The target is the tRNA threonylcarbamoyladenosine biosynthesis protein TsaE from Bacteroidota.

Target sequence: MEITIKSLDTIHEAAKEFIKGMGKGKVFAFYGKMGAGKTTFIKALCEVLGVEDVITSPTFSLINEYTDGQGNPIYHFDFYRIKKLEEVYDMGYEDYFYSGCLCLLEWPELIEGILPEDVVKITIEEQADGTRKLVCS

Starting minibinder sequence: MSRRERERERERERRQEIVMEIAKLYLDYGYDYGVPHEERREFIKLLRRDPEAEARAFEEEVDRRIAETGSRKILEDLKRYKRRIRRYKRLLQ

The two are predicted to dock like this:
């Protein structure tokens, strides 16, 4: 799956396209440099799914929990601020990754050894023309 | 747990924190300078096993790029990376 995000004006259309391509995947790991648009796309994705909560990257915890328009939890992780891998074990990551609920992970490289086998890896890259390309592998 | 065991545990935690900071620095560097995903993953794995050796290797790679670049902007950026690597290397000692 490959999706082009032409601008912020079209990001919700890209999120709708992503949702159509999600299949049965539950844990999505977002790769890309700082500023590539990971949090911005995750926000758009959650908005399309009917989340009414304030959607921000977790600042002081590893995880934010949202509720989608159907009442299902969405778990949004940002691992950039971890000081040690033990924090991930201490939070009980298994209860989220194996919950059957949607999990959206930023900076998965920092926890590479504990990603589930069925994780869907997503790369966001800025293109030379300023658009962003989202590639599922 | 004895007082000595608690002291050893705190030192291990401090080292793990330094290792994590080096991993973050390497990810920023790798994205900036086009290090492939598999090489970034391999570095993080090796860093956990032998952080002193991998921090030296990281500094050596930055030194090679410093020697190769003709760009003043890139040179200044690489020097900032080198200073941060050297700080973390001292903290590991």

All structures and binding effects described here were computed, and none was measured.

## Trial 1: Lys24 and Arg48

Replacing the binder's Lys24 with Asn and Arg48 with Lys was predicted to weaken binding. Lys24, in the first helix, had hydrogen-bonded to the backbone of target Tyr80 and Ile82 and rested against Leu110. Arg48, in the second helix, had hydrogen-bonded to the backbone of that same leucine. Asn may be too short to stand in for lysine, but the variant could not be placed reliably on the target, and the starting design remained the incumbent.

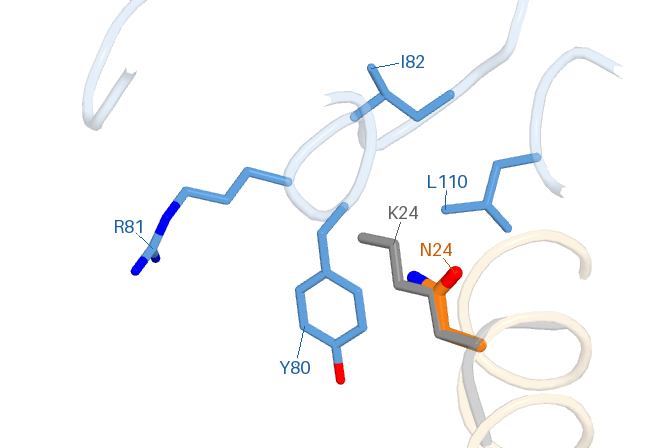
Lys24 to Asn, overlaid on the incumbent's pose near target Tyr80, Ile82 and Leu110, with the old side chain gray, the new one orange and target residues blue. In every panel, a dashed line is a polar contact in that particular model; some don't hold up in repeat predictions, and the text doesn't count them.

## Trial 2: Glu17, Lys24, Asp28 and Arg48

With binder Glu17 changed to Asp, Lys24 to Arg, Asp28 to Tyr and Arg48 to Lys, predicted affinity was lower. Besides the bonds at positions 24 and 48, these replacements put at risk Glu17's contact with target Lys83 and Asp28's hydrogen bond to target Tyr80. No dependable binding geometry emerged, and the effects could not be separated.

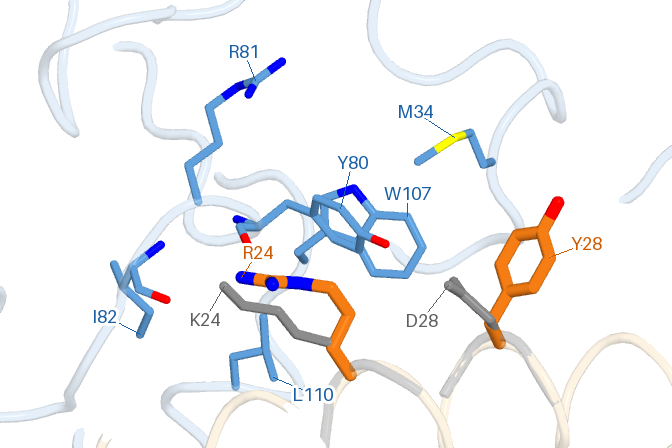
Lys24 to Arg and Asp28 to Tyr, overlaid on the incumbent's pose near target Tyr80, Ile82 and Trp107.

## Trial 3: Gln16 and Tyr31

Changing binder Gln16 to Asp and Tyr31 to Gln lowered predicted affinity. Gln16 had only grazed the target. Tyr31, however, had lain against target Gly32, Lys33 and Trp107 while hydrogen-bonding to Glu109 and the Gly32 backbone. Gln can form hydrogen bonds but lacks the broad ring, which may explain why the variant's position was uncertain.

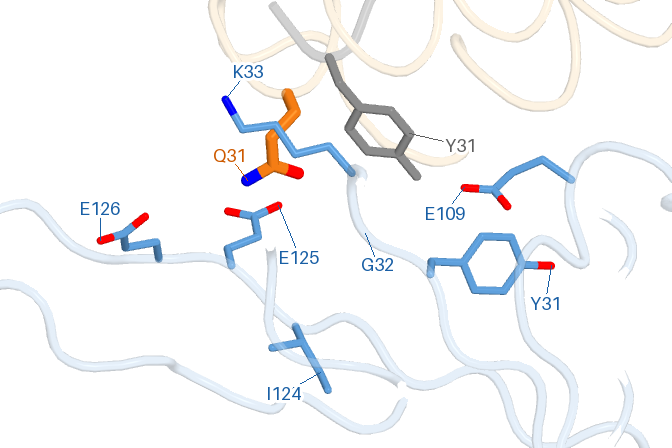
Binder Tyr31 to Gln, near target Gly32, Lys33 and Glu109.

## Trial 4: Asp32 and Arg48

Binder Asp32 to Glu, together with Arg48 to Gln, left predicted affinity about the same. The longer Glu32 turned a glancing contact with target Lys33 into a salt bridge, while Gln48 held no lasting contact. Asp28 also lost its bond to target Tyr80, and binder Tyr31 its contact with Trp107. Gain and losses may have cancelled, and the incumbent was kept.

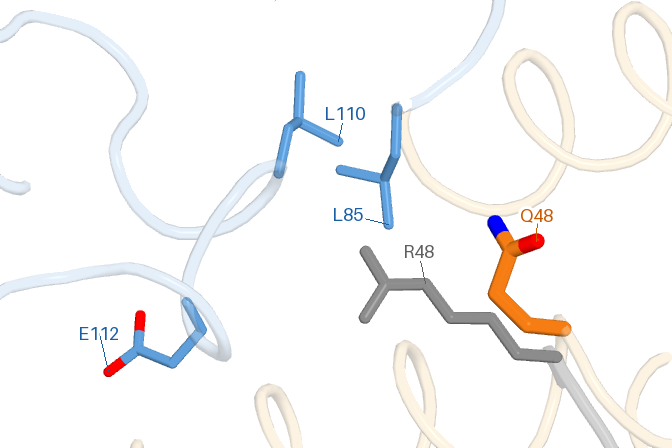
Arg48 to Gln, near target Leu85, Leu110 and Glu112.

## Trial 5: Leu27 and Arg41

The binder replacements Leu27 to His and Arg41 to Lys were predicted to weaken binding. Leu27 had nestled against target Trp107, Glu109 and Leu110, whereas Arg41 only brushed Glu112 and Lys121. The variant had no reliable placement. A polar imidazole in a largely hydrophobic site is the likelier cause, though it was not tested alone.

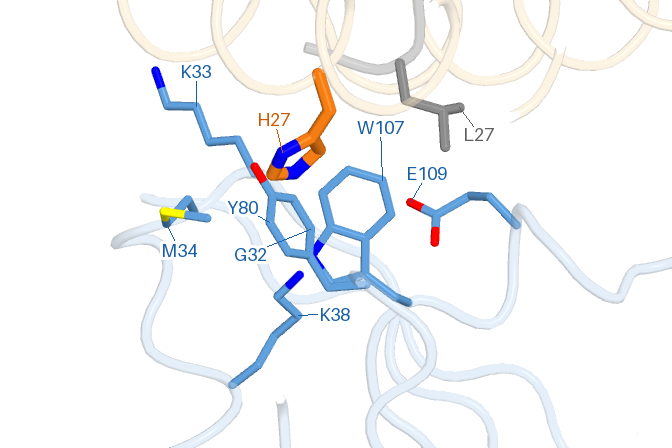
Leu27 to His, near target Tyr80, Trp107 and Glu109.

## Trial 6: Gln16, Tyr31, Arg41 and Ile44

Predicted affinity fell when binder Gln16 became Ile, Tyr31 became Trp, Arg41 became Phe and Ile44 became Val. Trp is aromatic but bulkier than tyrosine and lacks its hydroxyl, while Val shortened a side chain that had leaned on target Glu109. Either could have disturbed that region, but the modelled complex was too uncertain to tell.

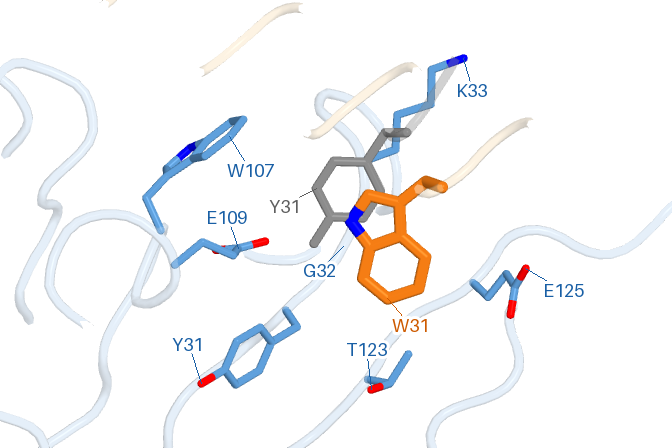
Binder Tyr31 to Trp, near target Gly32, Lys33, Trp107 and Glu109.

## Trial 7: Val35

Replacing binder Val35 with Leu gave a lower predicted affinity. This loop residue had made no persistent contact with the target, yet the variant could not be positioned with confidence. The contacts do not explain the result.

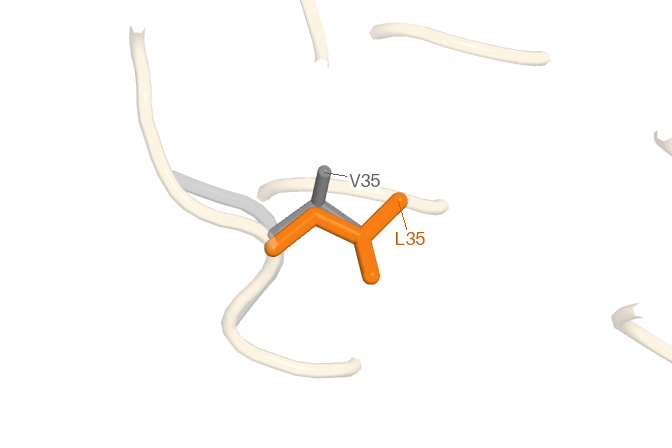
Val35 to Leu, overlaid on the incumbent's pose, with no target residue close enough to draw.

## Trial 8: Glu17

Binder Glu17 to Trp was predicted to weaken binding, and left the arrangement of the complex in doubt. Glu17 had lain alongside target Lys83. A long, flexible acid may suit that lysine better than a rigid indole does, although no salt bridge had been seen there.

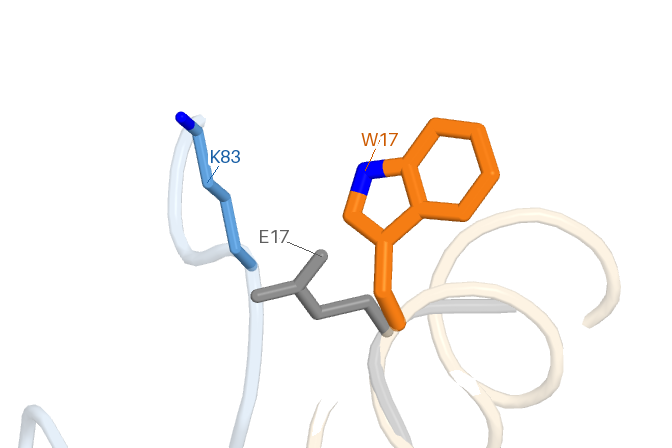
Glu17 to Trp, overlaid on the incumbent's pose beside target Lys83.

## Trial 9: Asp28 and Arg48

When binder Asp28 was changed to Met and Arg48 to Tyr, predicted affinity was much higher. Tyr48 kept the hydrogen bond to the backbone of target Leu110 and added contact with Leu85, plausibly because it offers both a hydroxyl and a nonpolar ring. Met28 gave up the hydrogen bond to target Tyr80 and only skimmed it, while binder Gln16 settled against target Lys84. Neither replacement was isolated, and both passed into the new incumbent.

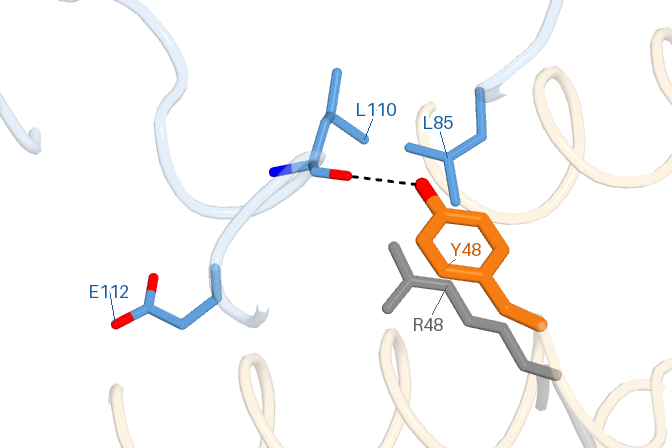
Arg48 to Tyr, near target Leu85, Leu110 and Glu112.

## Trial 10: Tyr31 and His37

Changing binder Tyr31 to Arg and His37 to Leu was predicted to weaken binding greatly. His37 had rested against the target's own Tyr31, so both replacements removed rings from the interface. Arg might have paired with target Glu109, but it would also bring positive charge close to Lys33. No trustworthy complex emerged to show which mattered.

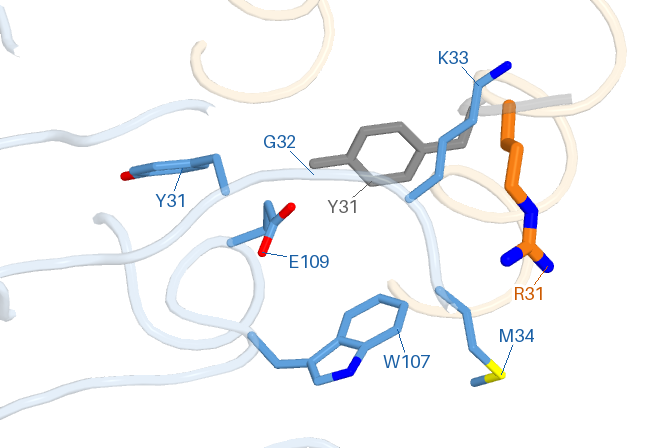
Binder Tyr31 to Arg, near target Tyr31, Lys33, Trp107 and Glu109.

## Trial 11: Glu17, Met20, Tyr31 and Ile44

Predicted affinity dropped sharply with binder Glu17 changed to Val, Met20 to Asp, Tyr31 to Thr and Ile44 to Val. Met20 had stretched across target Ile82, Lys83, Lys84, Leu85 and Leu110, a patch whose nonpolar surface would poorly suit a short, charged Asp. Thr could hardly supply tyrosine's ring or reach. These remain inferences, since the variant found no convincing placement.

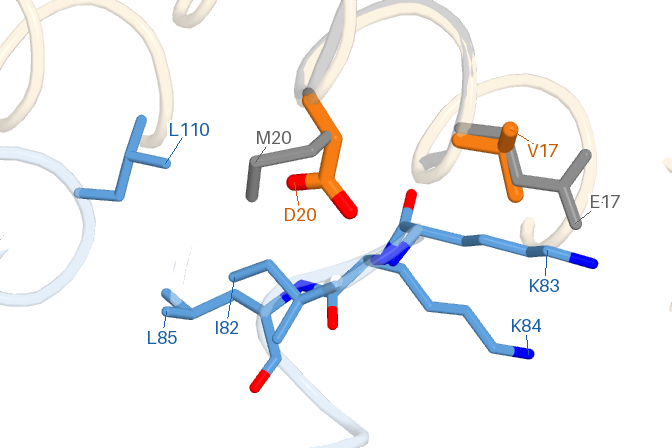
Met20 to Asp and Glu17 to Val, overlaid on the incumbent's pose near target Ile82, Lys83, Leu85 and Leu110.

## Trial 12: Met20 and Tyr31

Binder Met20 to Pro, combined with Tyr31 to Phe, gave a far lower predicted affinity and an uncertain complex. Proline removes methionine's reach and tends to disrupt a helix. Phe keeps the ring but lacks the hydroxyl that presumably bonded to target Glu109. With proline present, the hydroxyl's own worth could not be judged.

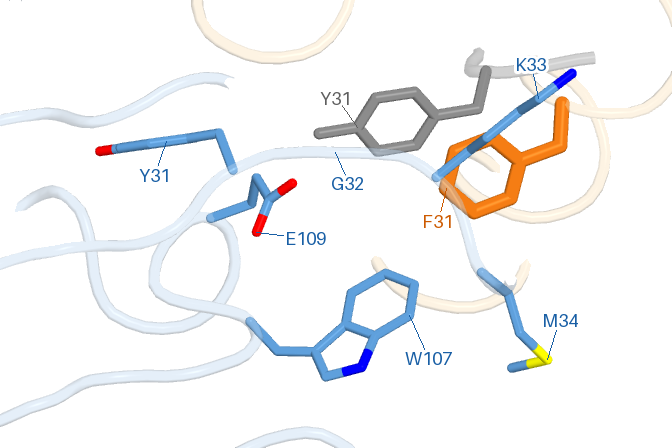
Binder Tyr31 to Phe, near target Gly32, Lys33, Trp107 and Glu109.

## Trial 13: Glu13 and Glu17

Replacing binder Glu13 with Arg and Glu17 with Asn lowered predicted affinity. Arg13 still touched target Lys84, but the salt bridge was gone, and the shorter Asn17 scarcely reached Lys83. Binder Glu9 also came near the like-charged target Glu86. Removing acids from beside these lysines probably cost favorable electrostatics.

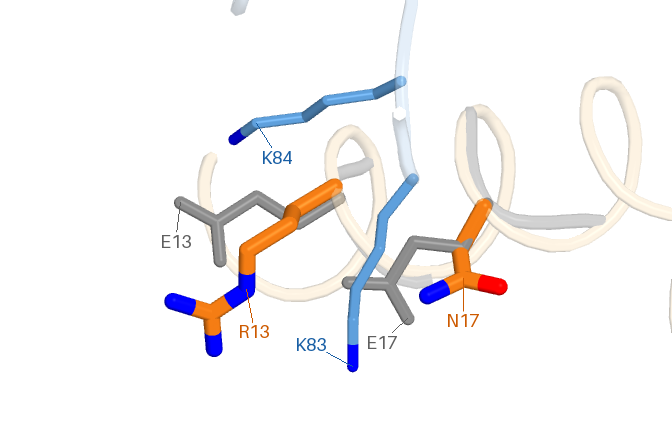
Glu13 to Arg and Glu17 to Asn, beside target Lys83 and Lys84.

## Trial 14: Glu11

Predicted affinity was essentially unchanged by binder Glu11 to Arg. Neither side chain engaged the target consistently, which probably explains why this charge reversal was tolerated. The replacement was not carried forward.

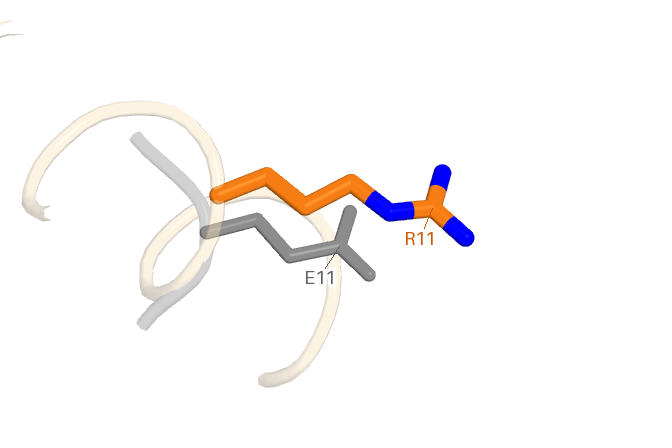
Glu11 to Arg, with no target residue close enough to draw.

## Trial 15: Met28, Tyr33, Lys45 and Ile74

Changing binder Met28 to Val, Tyr33 to Ile, Lys45 to Asn and Ile74 to Glu was predicted to strengthen binding. Val28 sat against target Tyr80, which Met had only skimmed, suggesting that a compact nonpolar group suits that ring. The other positions had no lasting target contact before or after, though indirect effects cannot be excluded. All four replacements entered the incumbent.

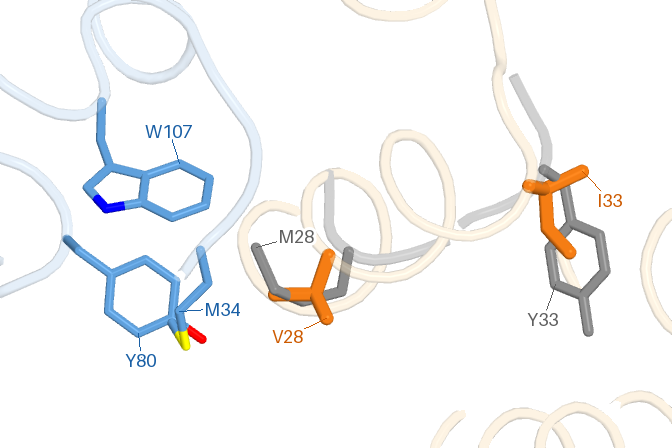
Met28 to Val and Tyr33 to Ile, near target Met34, Tyr80 and Trp107.

## Trial 16: Glu54

With binder Glu54 replaced by Gly, predicted affinity was higher. This position in the third helix had no stable target contact in either form, but binder His37 gained a hydrogen bond to target Glu112. A small shift in the binder's helices might be responsible, although the contacts do not establish the link. The variant became the incumbent.

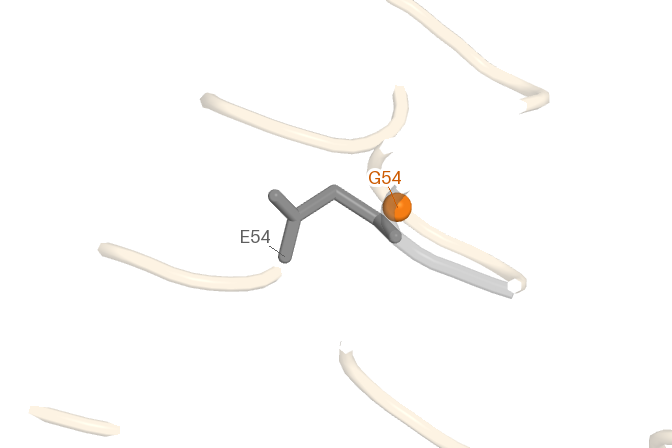
Glu54 to Gly, with no target residue close enough to draw.

## Trial 17: Met20 and Lys24

Binder Met20 to Leu and Lys24 to Arg together were predicted to weaken binding. Leu20 still met target Ile82, Lys83 and Lys84 but no longer reached Leu85 or Leu110. Arg24 preserved the backbone bonds to Tyr80 and Ile82, yet also lost Leu110. Binder Gln16 gained contact and a backbone hydrogen bond with target Leu85, which apparently did not compensate for the lost hydrophobic coverage.

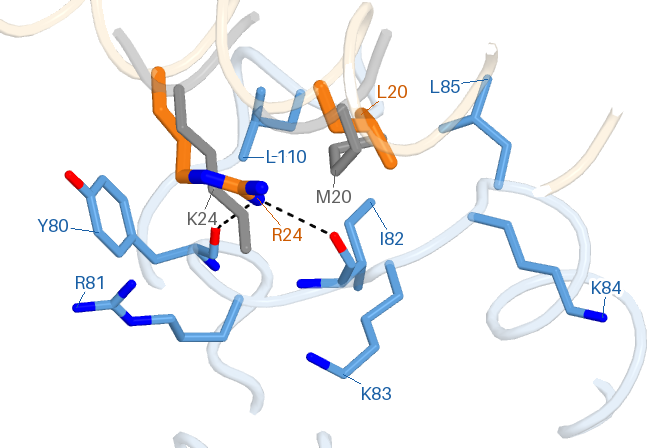
Met20 to Leu and Lys24 to Arg, near target Tyr80, Ile82, Leu85 and Leu110.

## What the predictions favor

The best design was the incumbent from trial 16, with a confidently modelled interface and far higher predicted affinity than the start. It carried Asp28 to Val, Tyr33 to Ile, Lys45 to Asn, Arg48 to Tyr, Glu54 to Gly and Ile74 to Glu.

Final sequence: MSRRERERERERERRQEIVMEIAKLYLVYGYDIGVPHEERREFINLLYRDPEAGARAFEEEVDRRIAETGSRKELEDLKRYKRRIRRYKRLLQ

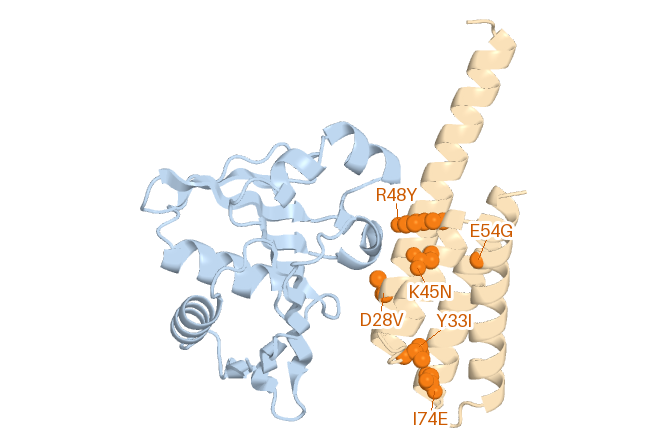
The final complex, with the target pale blue, the binder pale orange and side chains that differ from the start as orange spheres.

The predictions favored covering the target's Leu85, Trp107 and Leu110 with nonpolar surface while satisfying nearby backbone groups. On the binder's first helix, that meant a long, flexible Met20, a Lys24 bonded to the Tyr80 and Ile82 backbone, a hydrophobic Leu27 and a compact Val28. Binder Tyr31 supplied a ring and hydrogen bonds around target Gly32 and Glu109, and Tyr48 did likewise at Leu85 and Leu110.

Polar partners completed the modelled interface. Binder Glu13 and Asp32 formed salt bridges with target Lys84 and Lys33, and Glu17 lay beside Lys83. From the second helix, Arg40 paired with target Glu109 and His37 hydrogen-bonded to Glu112.

Most replacements were tested in groups, so the cautions are provisional. The predictions argued against replacing binder Tyr31 or Lys24, shortening Met20 or putting proline there, making position 27 polar, exchanging Glu17 for a bulky or shorter residue, and placing positive charge opposite target Lys84.